A valine in a loop, flanked by a tryptophan and a phenylalanine, is the landmark of this site on a PARP-type domain-containing protein from Planctomycetia. The binder was an antibody Fv. All structures were modelled, and every gain, loss or tie below is a computed estimate, never a measurement.

Target: MALIFHGQSTCSICGGILQKTDQIVAFAAFIADKGDPLWRYSDSAMHETCVEEWVFRDEFLARYESAREWFRRVQRQYPTLEALGAALHDGHIEYPEK

Starting Fv: VH: DVHLQESGPGLVKPSQSLSLTCYVTGYSITSGGYWTWIRQFPGNKLEWMGYISYYGYINYNPSLKNRISITRDTSKNQFFLKLNSVTAEDTASYYCAAVSSDDYLHLDYWGQGTTLTVSS VL: QIVLTQSPAIMSASPGEKVTLTCSASSTVNSPGVYWYQQKPGSSPKLWIYSASNLASGVPARFSGSGSGTSYSLTISSLEAEDGASYFCHQGMAVPLTFGGGTKLEIK

The two are predicted to dock like this:
Amino acid sequence: MALIFHGQSTCSICGGILQKTDQIVAFAAFIADKGDPLWRYSDSAMHETCVEEWVFRDEFLARYESAREWFRRVQRQYPTLEALGAALHDGHIEYPEK
Amino acid sequence: DVHLQESGPGLVKPSQSLSLTCYVTGYSITSGGYWTWIRQFPGNKLEWMGYISYYGYINYNPSLKNRISITRDTSKNQFFLKLNSVTAEDTASYYCAAVSSDDYLHLDYWGQGTTLTVSS
Amino acid sequence: QIVLTQSPAIMSASPGEKVTLTCSASSTVNSPGVYWYQQKPGSSPKLWIYSASNLASGVPARFSGSGSGTSYSLTISSLEAEDGASYFCHQGMAVPLTFGGGTKLEIK
Repeated sequence: MALIFHGQSTCSICGGILQKTDQIVAFAAFIADKGDPLWRYSDSAMHETCVEEWVFRDEFLARYESAREWFRRVQRQYPTLEALGAALHDGHIEYPEK
Repeated sequence: DVHLQESGPGLVKPSQSLSLTCYVTGYSITSGGYWTWIRQFPGNKLEWMGYISYYGYINYNPSLKNRISITRDTSKNQFFLKLNSVTAEDTASYYCAAVSSDDYLHLDYWGQGTTLTVSS
Repeated sequence: QIVLTQSPAIMSASPGEKVTLTCSASSTVNSPGVYWYQQKPGSSPKLWIYSASNLASGVPARFSGSGSGTSYSLTISSLEAEDGASYFCHQGMAVPLTFGGGTKLEIK
């Protein structure tokens, strides 16, 4: 989940300052490939109004929801970070985003 | 080198559908990029029609949403435009284009374009 | 939708003159800003300036771009005969993606 410092942090879409009175949405990191066109928006915050007409809106939200659903499923099966890390290392599960 | 080439019929009758193919060489359409259709009307006005992304997500110009379909065949490395119910107002040069995967959504690679005329 | 307005639609200038083309947006264009395309008759558009101010590969150094927010410009410091073309600005961040109407630069 992205950290937000009102008055300092910026919207990753418009670059404008995130104010306490803004309607803000934040995303956890879910894209690992820095070469991905959407990587810069992973682990970021946005004005809700900026998201509405954003060129990447539907793709980004669908990929984010897919990653979150994967995480919910594996958290039920591997409830500690150690168990999850071992399952990933051993190849029992695969993260859907590179 | 990424290369794009349009292919299509050149002439279509009113009320029929236009179908175009973009042949892509030098880069896999599933490895990255935003595979885009642009048209240019008489008088030079450019209109973005839509794209299909490397992940297979599609985005259309809202003005065309009821008539347009963009699809792809990943095994042939091709993507397609279909525009239904054409009128004389759809007479234009049609380009396929691609976004560089480096940093930003800008159209680095353009096909040579193909002129489509809608006439009886 | 973000409307990009380029004026004038047609501009005439002589070799050696400084030329500035403008692109005004109806609302703020998000980072990285607008792109510029050059198109000669019978050819497809070519990326000329990206992210408001960066020259595409092979673009002569006499070209420059500037601007942010709602106001962008393309400048040719000393016009050459080969610079006669149509120039379009473009934004690729908000749906629908839009182009300006273009400025046709004619060499006297």

Numbering runs sequentially along each chain, without an antibody numbering scheme. Binder residues are marked heavy or light.

## Variant 1: heavy 54

The first mutation was heavy p.Tyr54Arg, in CDR-H2. The tyrosine had hydrogen-bonded to target Asp36 and Arg63 and rested against Pro37. The variant was predicted to bind more avidly than the start, and became the best design so far. The arginine formed a salt bridge with target Asp36, which probably outweighed the cost of sitting near the positive Arg63.

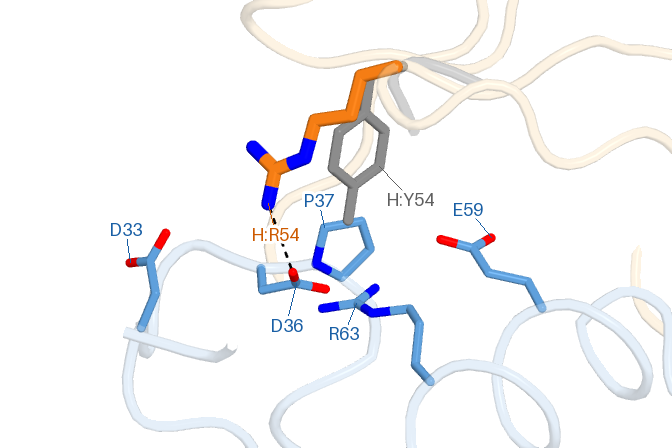
Heavy p.Tyr54Arg near target Asp36, Pro37 and Arg63, with the old side chain gray, the new one orange and target residues blue. Here and below, any dashes link polar atoms that lie close in one sampled model; the text follows the consensus of the predictions, so the two can differ.

## Variant 2: heavy 34 and 55

Next came heavy p.Tyr34Asp + p.Tyr55Phe. Heavy Tyr34, in CDR-H1, had packed against target Pro37, Phe56 and Glu59, also hydrogen-bonding to Glu59, while heavy Tyr55 leaned on target Arg63. Computed binding was far weaker, and the pair was dropped. No reliable pose emerged. Trading a well-packed ring for a negative charge beside target Glu59 seems the harsher change, but neither was tested alone.

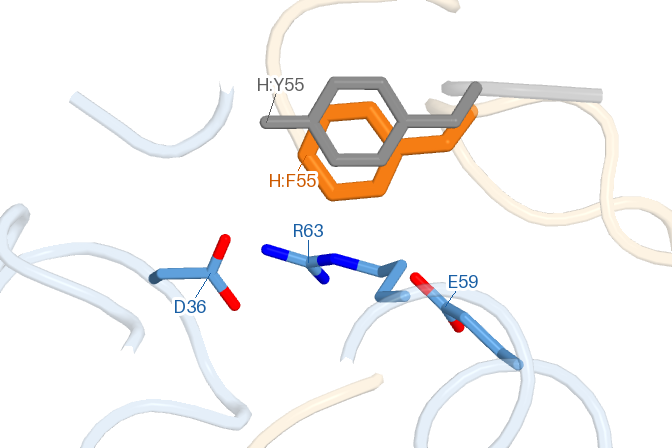
Heavy p.Tyr55Phe, laid onto the earlier design's pose, with target Asp36, Glu59 and Arg63.

## Variant 3: heavy 57 and light 95

This variant combined heavy p.Tyr57Asn + light p.Val95Phe. The tyrosine had covered target Glu59, Ala62 and Arg63 on a helix. The valine, in CDR-L3, had touched target Val55 and made a backbone-to-backbone hydrogen bond with Glu53. The prediction placed it far below the best design so far, so neither mutation stayed. Its pose was too uncertain to read; lost helix coverage or added bulk near target Val55 could each have contributed.

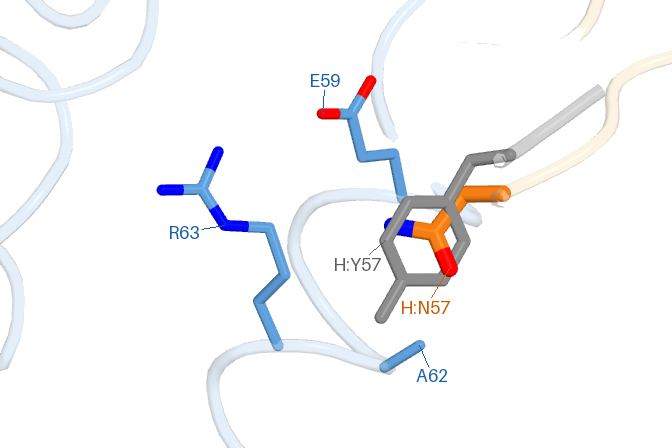
Heavy p.Tyr57Asn with target Glu59, Ala62 and Arg63.

## Variant 4: heavy 104 and light 30

In heavy p.Tyr104Arg + light p.Asn30Val, the CDR-H3 tyrosine had hydrogen-bonded to target Arg40, and the CDR-L1 asparagine had rested on target Cys14. Predicted affinity stayed about level, and the pair was not adopted. The new arginine packed against target Arg40 and hydrogen-bonded to Tyr41, perhaps offsetting the repulsion between like charges. The valine kept the contact with target Cys14.

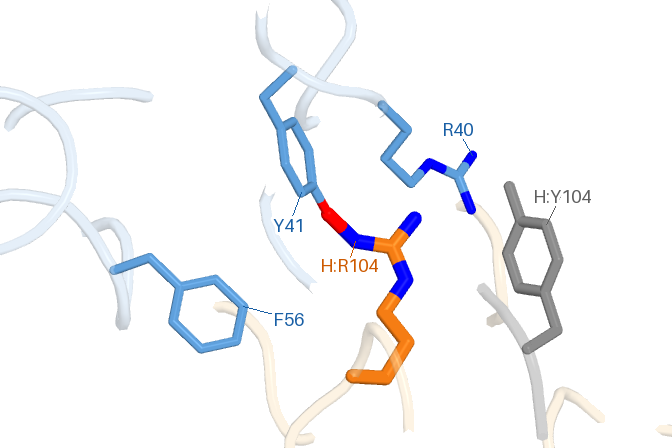
Heavy p.Tyr104Arg with target Arg40, Tyr41 and Phe56, the old binder laid onto the new pose.

## Variant 5: heavy 103 and light 30

Here the mutations were heavy p.Asp103Gly + light p.Asn30Ser. The aspartate had no consistent target contact, and the asparagine still lay against target Cys14. This was a stronger predicted hit, and both were carried forward. The glycine only grazed target Pro37, Arg40, Tyr41 and Phe56, and the serine brushed Ile13 and Cys14. Such faint contacts explain little, though smaller residues may have let the loops settle more comfortably.

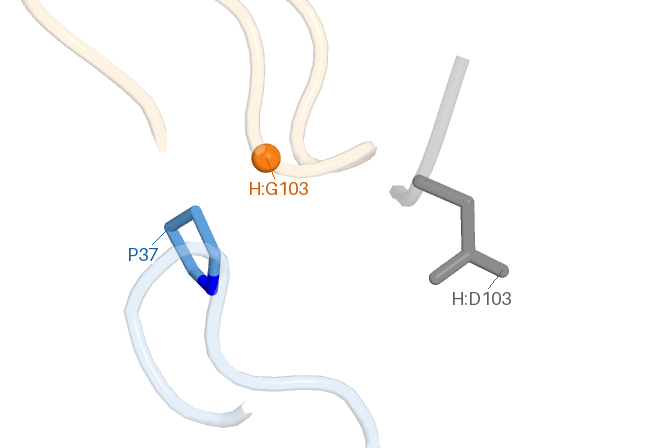
Heavy p.Asp103Gly with target Pro37, the old binder laid onto the new pose.

## Variant 6: heavy 32 and 105

Heavy p.Gly32Arg + p.Leu105Tyr replaced a CDR-H1 glycine with no steady partner and a CDR-H3 leucine that sat on target Val55 and Phe56. Modelled affinity was higher, making this the best design so far. The arginine formed a salt bridge with target Asp33 and lay along Gly35, hydrogen-bonding to its backbone. The tyrosine kept the leucine's partners. New charge pairing and a broader hydrophobic face are both plausible reasons, and their shares are unknown.

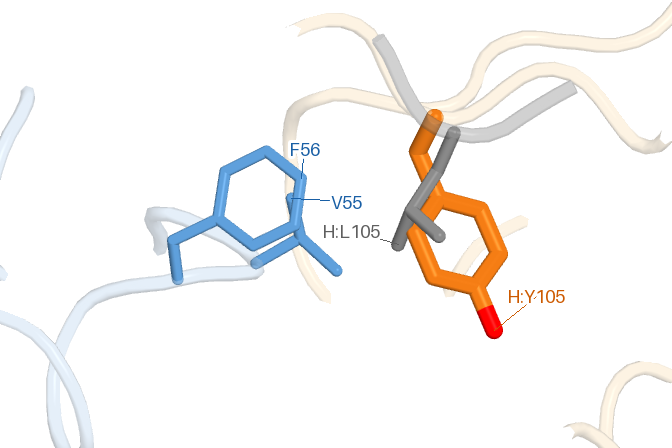
Heavy p.Leu105Tyr with target Val55 and Phe56.

## Variant 7: heavy 55 and 57

Heavy p.Tyr55Arg + p.Tyr57Asn changed the ring on target Arg63 and the ring spanning Glu59, Ala62 and Arg63. The variant was expected to bind far less avidly and was set aside. The new arginine still lay against target Arg63, now pairing like charges, and the asparagine reached only Glu59. Repulsion and thinner coverage of the helix probably both hurt.

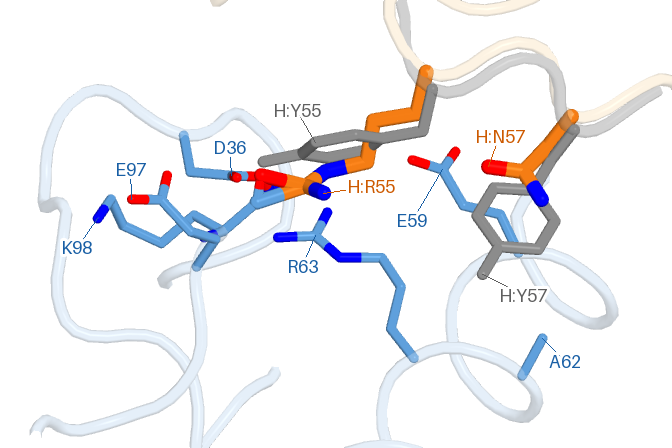
Heavy p.Tyr55Arg + p.Tyr57Asn with target Glu59, Ala62 and Arg63.

## Variant 8: heavy 54 and 57

With heavy p.Arg54Lys + p.Tyr57His, the mutations fell on the arginine bridging to target Asp36 and again on the tyrosine covering the helix. Binding was computed to be weaker, and neither was kept. The lysine scarcely reached target Asp36, while the histidine held Glu59 but lost Ala62 and Arg63. The shortfall resembled that of asparagine at heavy 57, suggesting that ring size matters, although the lysine may share the blame.

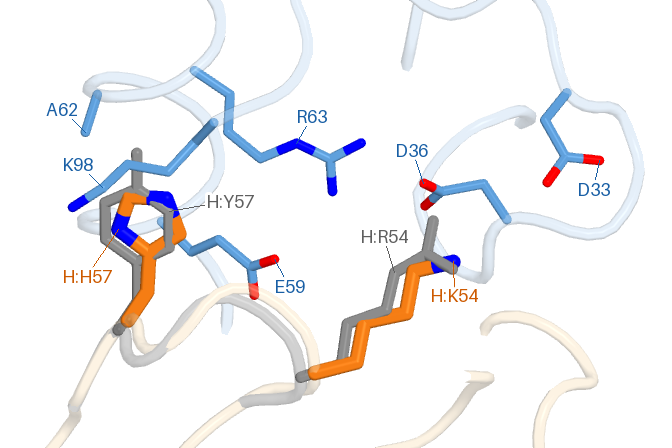
Heavy p.Arg54Lys + p.Tyr57His with target Asp36, Glu59, Ala62 and Arg63.

## Variant 9: heavy 34 and 105

Heavy p.Tyr34Arg + p.Tyr105Lys replaced the tyrosines that together covered target Pro37, Val55, Phe56 and Glu59. In the prediction it ranked far below the best design so far, which stood. No dependable pose was found. Flexible, charged side chains are presumably poor substitutes for rings on this largely hydrophobic patch, even with target Glu59 nearby.

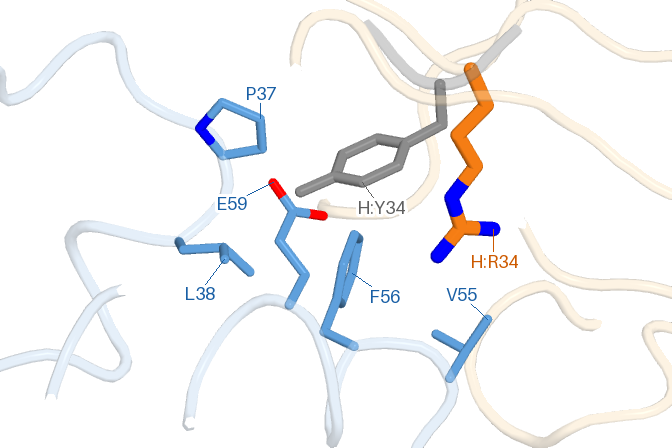
Heavy p.Tyr34Arg with target Pro37, Val55, Phe56 and Glu59.

## Variant 10: heavy 54

Heavy p.Arg54Ser came alone, replacing the arginine that paired with target Asp36 while lying close to Arg63. Predicted affinity rose, and the serine was carried forward. It made no steady contact itself, but heavy Arg32 gained packing on target Pro37 and heavy Tyr55 gained a hydrogen bond to target Arg63. Arginine had beaten tyrosine here before heavy Arg32 arrived. With that residue now engaging the acidic loop, relief from crowding and repulsion may have been worth more than the salt bridge.

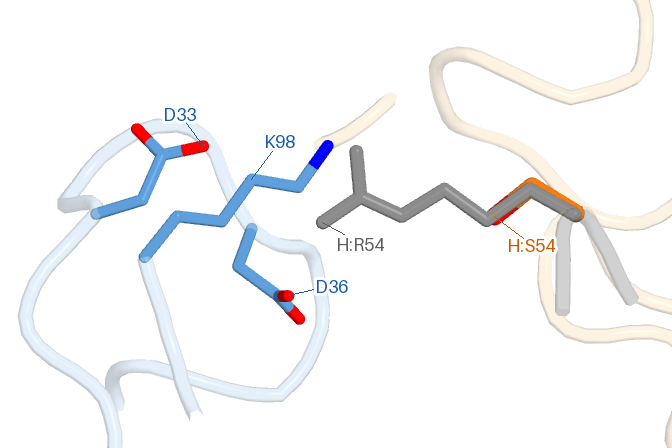
Heavy p.Arg54Ser with target Asp33, Asp36 and Lys98.

## Variant 11: heavy 103

Heavy p.Gly103Leu altered a glycine whose backbone by now hydrogen-bonded to target Tyr41. It was a weaker predicted hit, so the glycine stayed. The leucine found no stable partner, and heavy Arg32 and Ser101 both lost their packing on target Pro37. Like the original aspartate, leucine may have hindered a close approach that glycine allows.

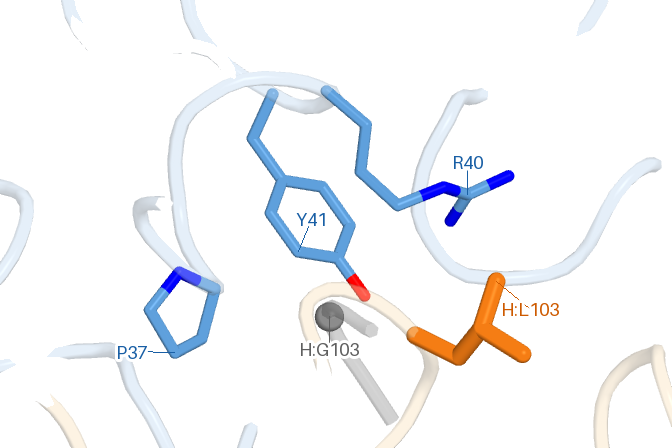
Heavy p.Gly103Leu with target Pro37, Arg40 and Tyr41.

## Variant 12: heavy 51

Heavy p.Tyr51Leu replaced a CDR-H2 tyrosine that hydrogen-bonded to the backbone of target Val55. Computed affinity was lower, and the tyrosine was retained. Leucine has no hydroxyl and only skimmed target Val55. Heavy Tyr57, Ser101 and Gly103 also lost contacts with target Arg63, Pro37 and Tyr41 respectively, suggesting that the tyrosine helped seat the whole heavy chain.

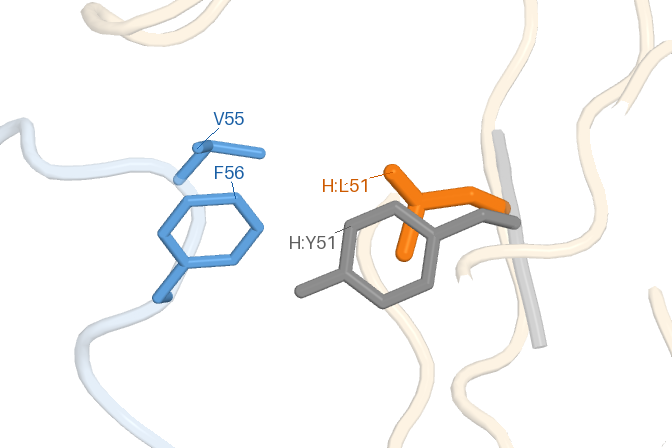
Heavy p.Tyr51Leu with target Val55 and Phe56.

## Variant 13: light 31 and 97

Light p.Ser31Ile + p.Leu97Phe changed a serine that made a backbone-to-backbone hydrogen bond with target Cys14 and a leucine that touched target Val55. This binder was predicted to bind far less avidly and was discarded. The isoleucine lost that bond, merely brushing target Ile13, Cys14 and Gly15, while the phenylalanine stayed on Val55. Heavy Tyr51 lost its bond to target Val55, heavy Arg32 left Pro37, and heavy Tyr55 switched its hydrogen bond from Arg63 to Glu97. Extra bulk at either position may have shifted the Fv.

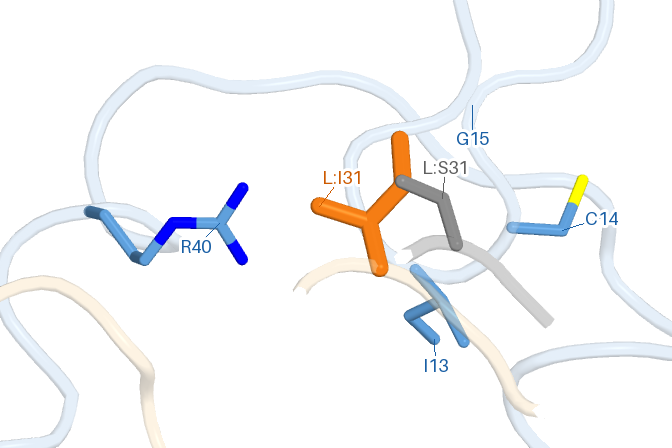
Light p.Ser31Ile with target Ile13, Cys14, Gly15 and Arg40.

## Variant 14: light 95

Light p.Val95Phe returned on its own, replacing the valine that touched target Val55 and bonded to the Glu53 backbone. Modelled binding was weaker, so the valine remained. The phenylalanine kept both interactions, but heavy Tyr105 came off target Val55, and heavy Arg32 and Ser101 came off Pro37. New hydrogen bonds from heavy Thr30 and Ser31 to target Lys98, and from heavy Tyr55 to Glu97, apparently did not compensate. The larger ring probably nudged the heavy chain out of place.

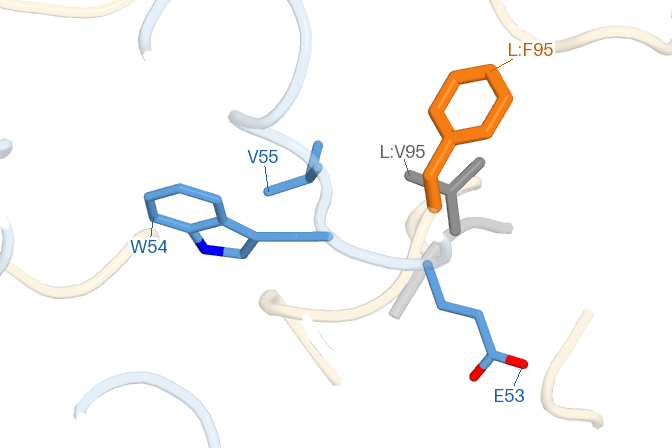
Light p.Val95Phe with target Glu53, Trp54 and Val55.

## Variant 15: heavy 104 and light 93

In heavy p.Tyr104Leu + light p.Met93Asp, the tyrosine had packed against and hydrogen-bonded to target Arg40. The methionine had rested on target Ile13, with its backbone bonded to that of Val55. The model ranked this below the best design so far, and it was not kept. The leucine hardly reached target Arg40, Tyr41 or Phe56. The aspartate preserved the backbone bond but lost Ile13, and heavy Ser101 left target Pro37. Lost packing on either side could account for the drop.

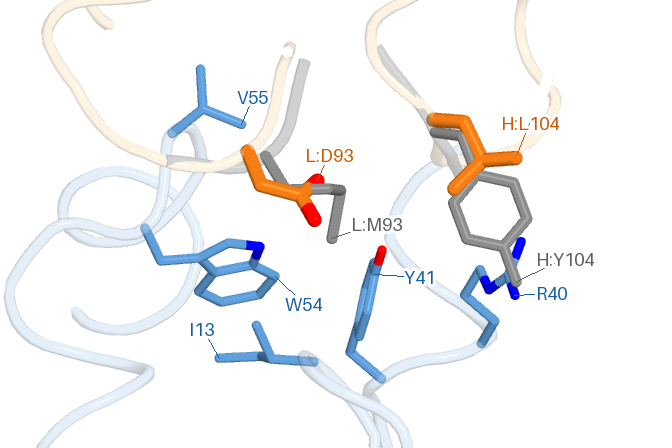
Heavy p.Tyr104Leu + light p.Met93Asp with target Ile13, Arg40, Tyr41 and Val55.

## The resulting design

Variant 10 was the overall best, carrying heavy p.Gly32Arg + p.Tyr54Ser + p.Asp103Gly + p.Leu105Tyr and light p.Asn30Ser. It was predicted to bind far better than the start, with moderate confidence in the modelled interface.

Final Fv: VH: DVHLQESGPGLVKPSQSLSLTCYVTGYSITSRGYWTWIRQFPGNKLEWMGYISSYGYINYNPSLKNRISITRDTSKNQFFLKLNSVTAEDTASYYCAAVSSDGYYHLDYWGQGTTLTVSS VL: QIVLTQSPAIMSASPGEKVTLTCSASSTVSSPGVYWYQQKPGSSPKLWIYSASNLASGVPARFSGSGSGTSYSLTISSLEAEDGASYFCHQGMAVPLTFGGGTKLEIK

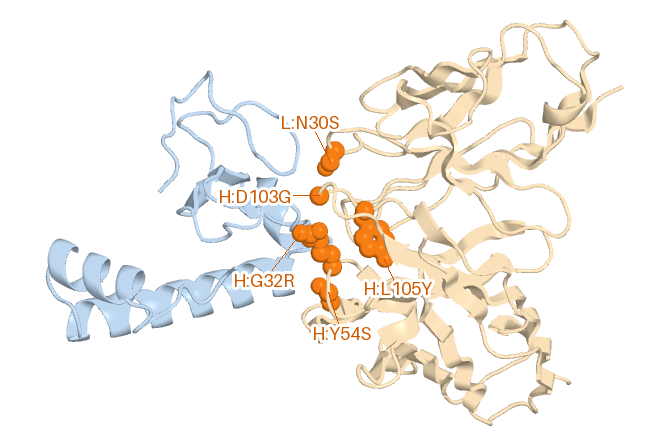
The whole final complex, with the target pale blue, the binder pale orange and side chains that differ from the start as orange spheres.

## What this target wants

The predictions favor a close fit around target Val55. Heavy Tyr51, heavy Asn59 and light Met93 hydrogen-bonded to its backbone, while heavy Tyr105, light Val95 and light Leu97 packed against it. Keep the tyrosine at heavy 51 and modest aliphatic side chains at light 95 and 97.

They also favor tyrosines at heavy 34, 55 and 57, covering target Pro37, Phe56 and the helix from Glu59 to Arg63, though the evidence came from paired mutations. At the edges, the preferred arrangement had heavy Arg32 reaching target Asp33, a long side chain able to hydrogen-bond at heavy 104 beside target Arg40, and light Met93 on target Ile13. Small residues suited heavy 103, heavy 54 once heavy Arg32 was present, and probably light 30 and 31 beside target Cys14.

The predictions argue against charges on the hydrophobic patch, positive residues close to target Arg63, and extra bulk that keeps a local contact while displacing others.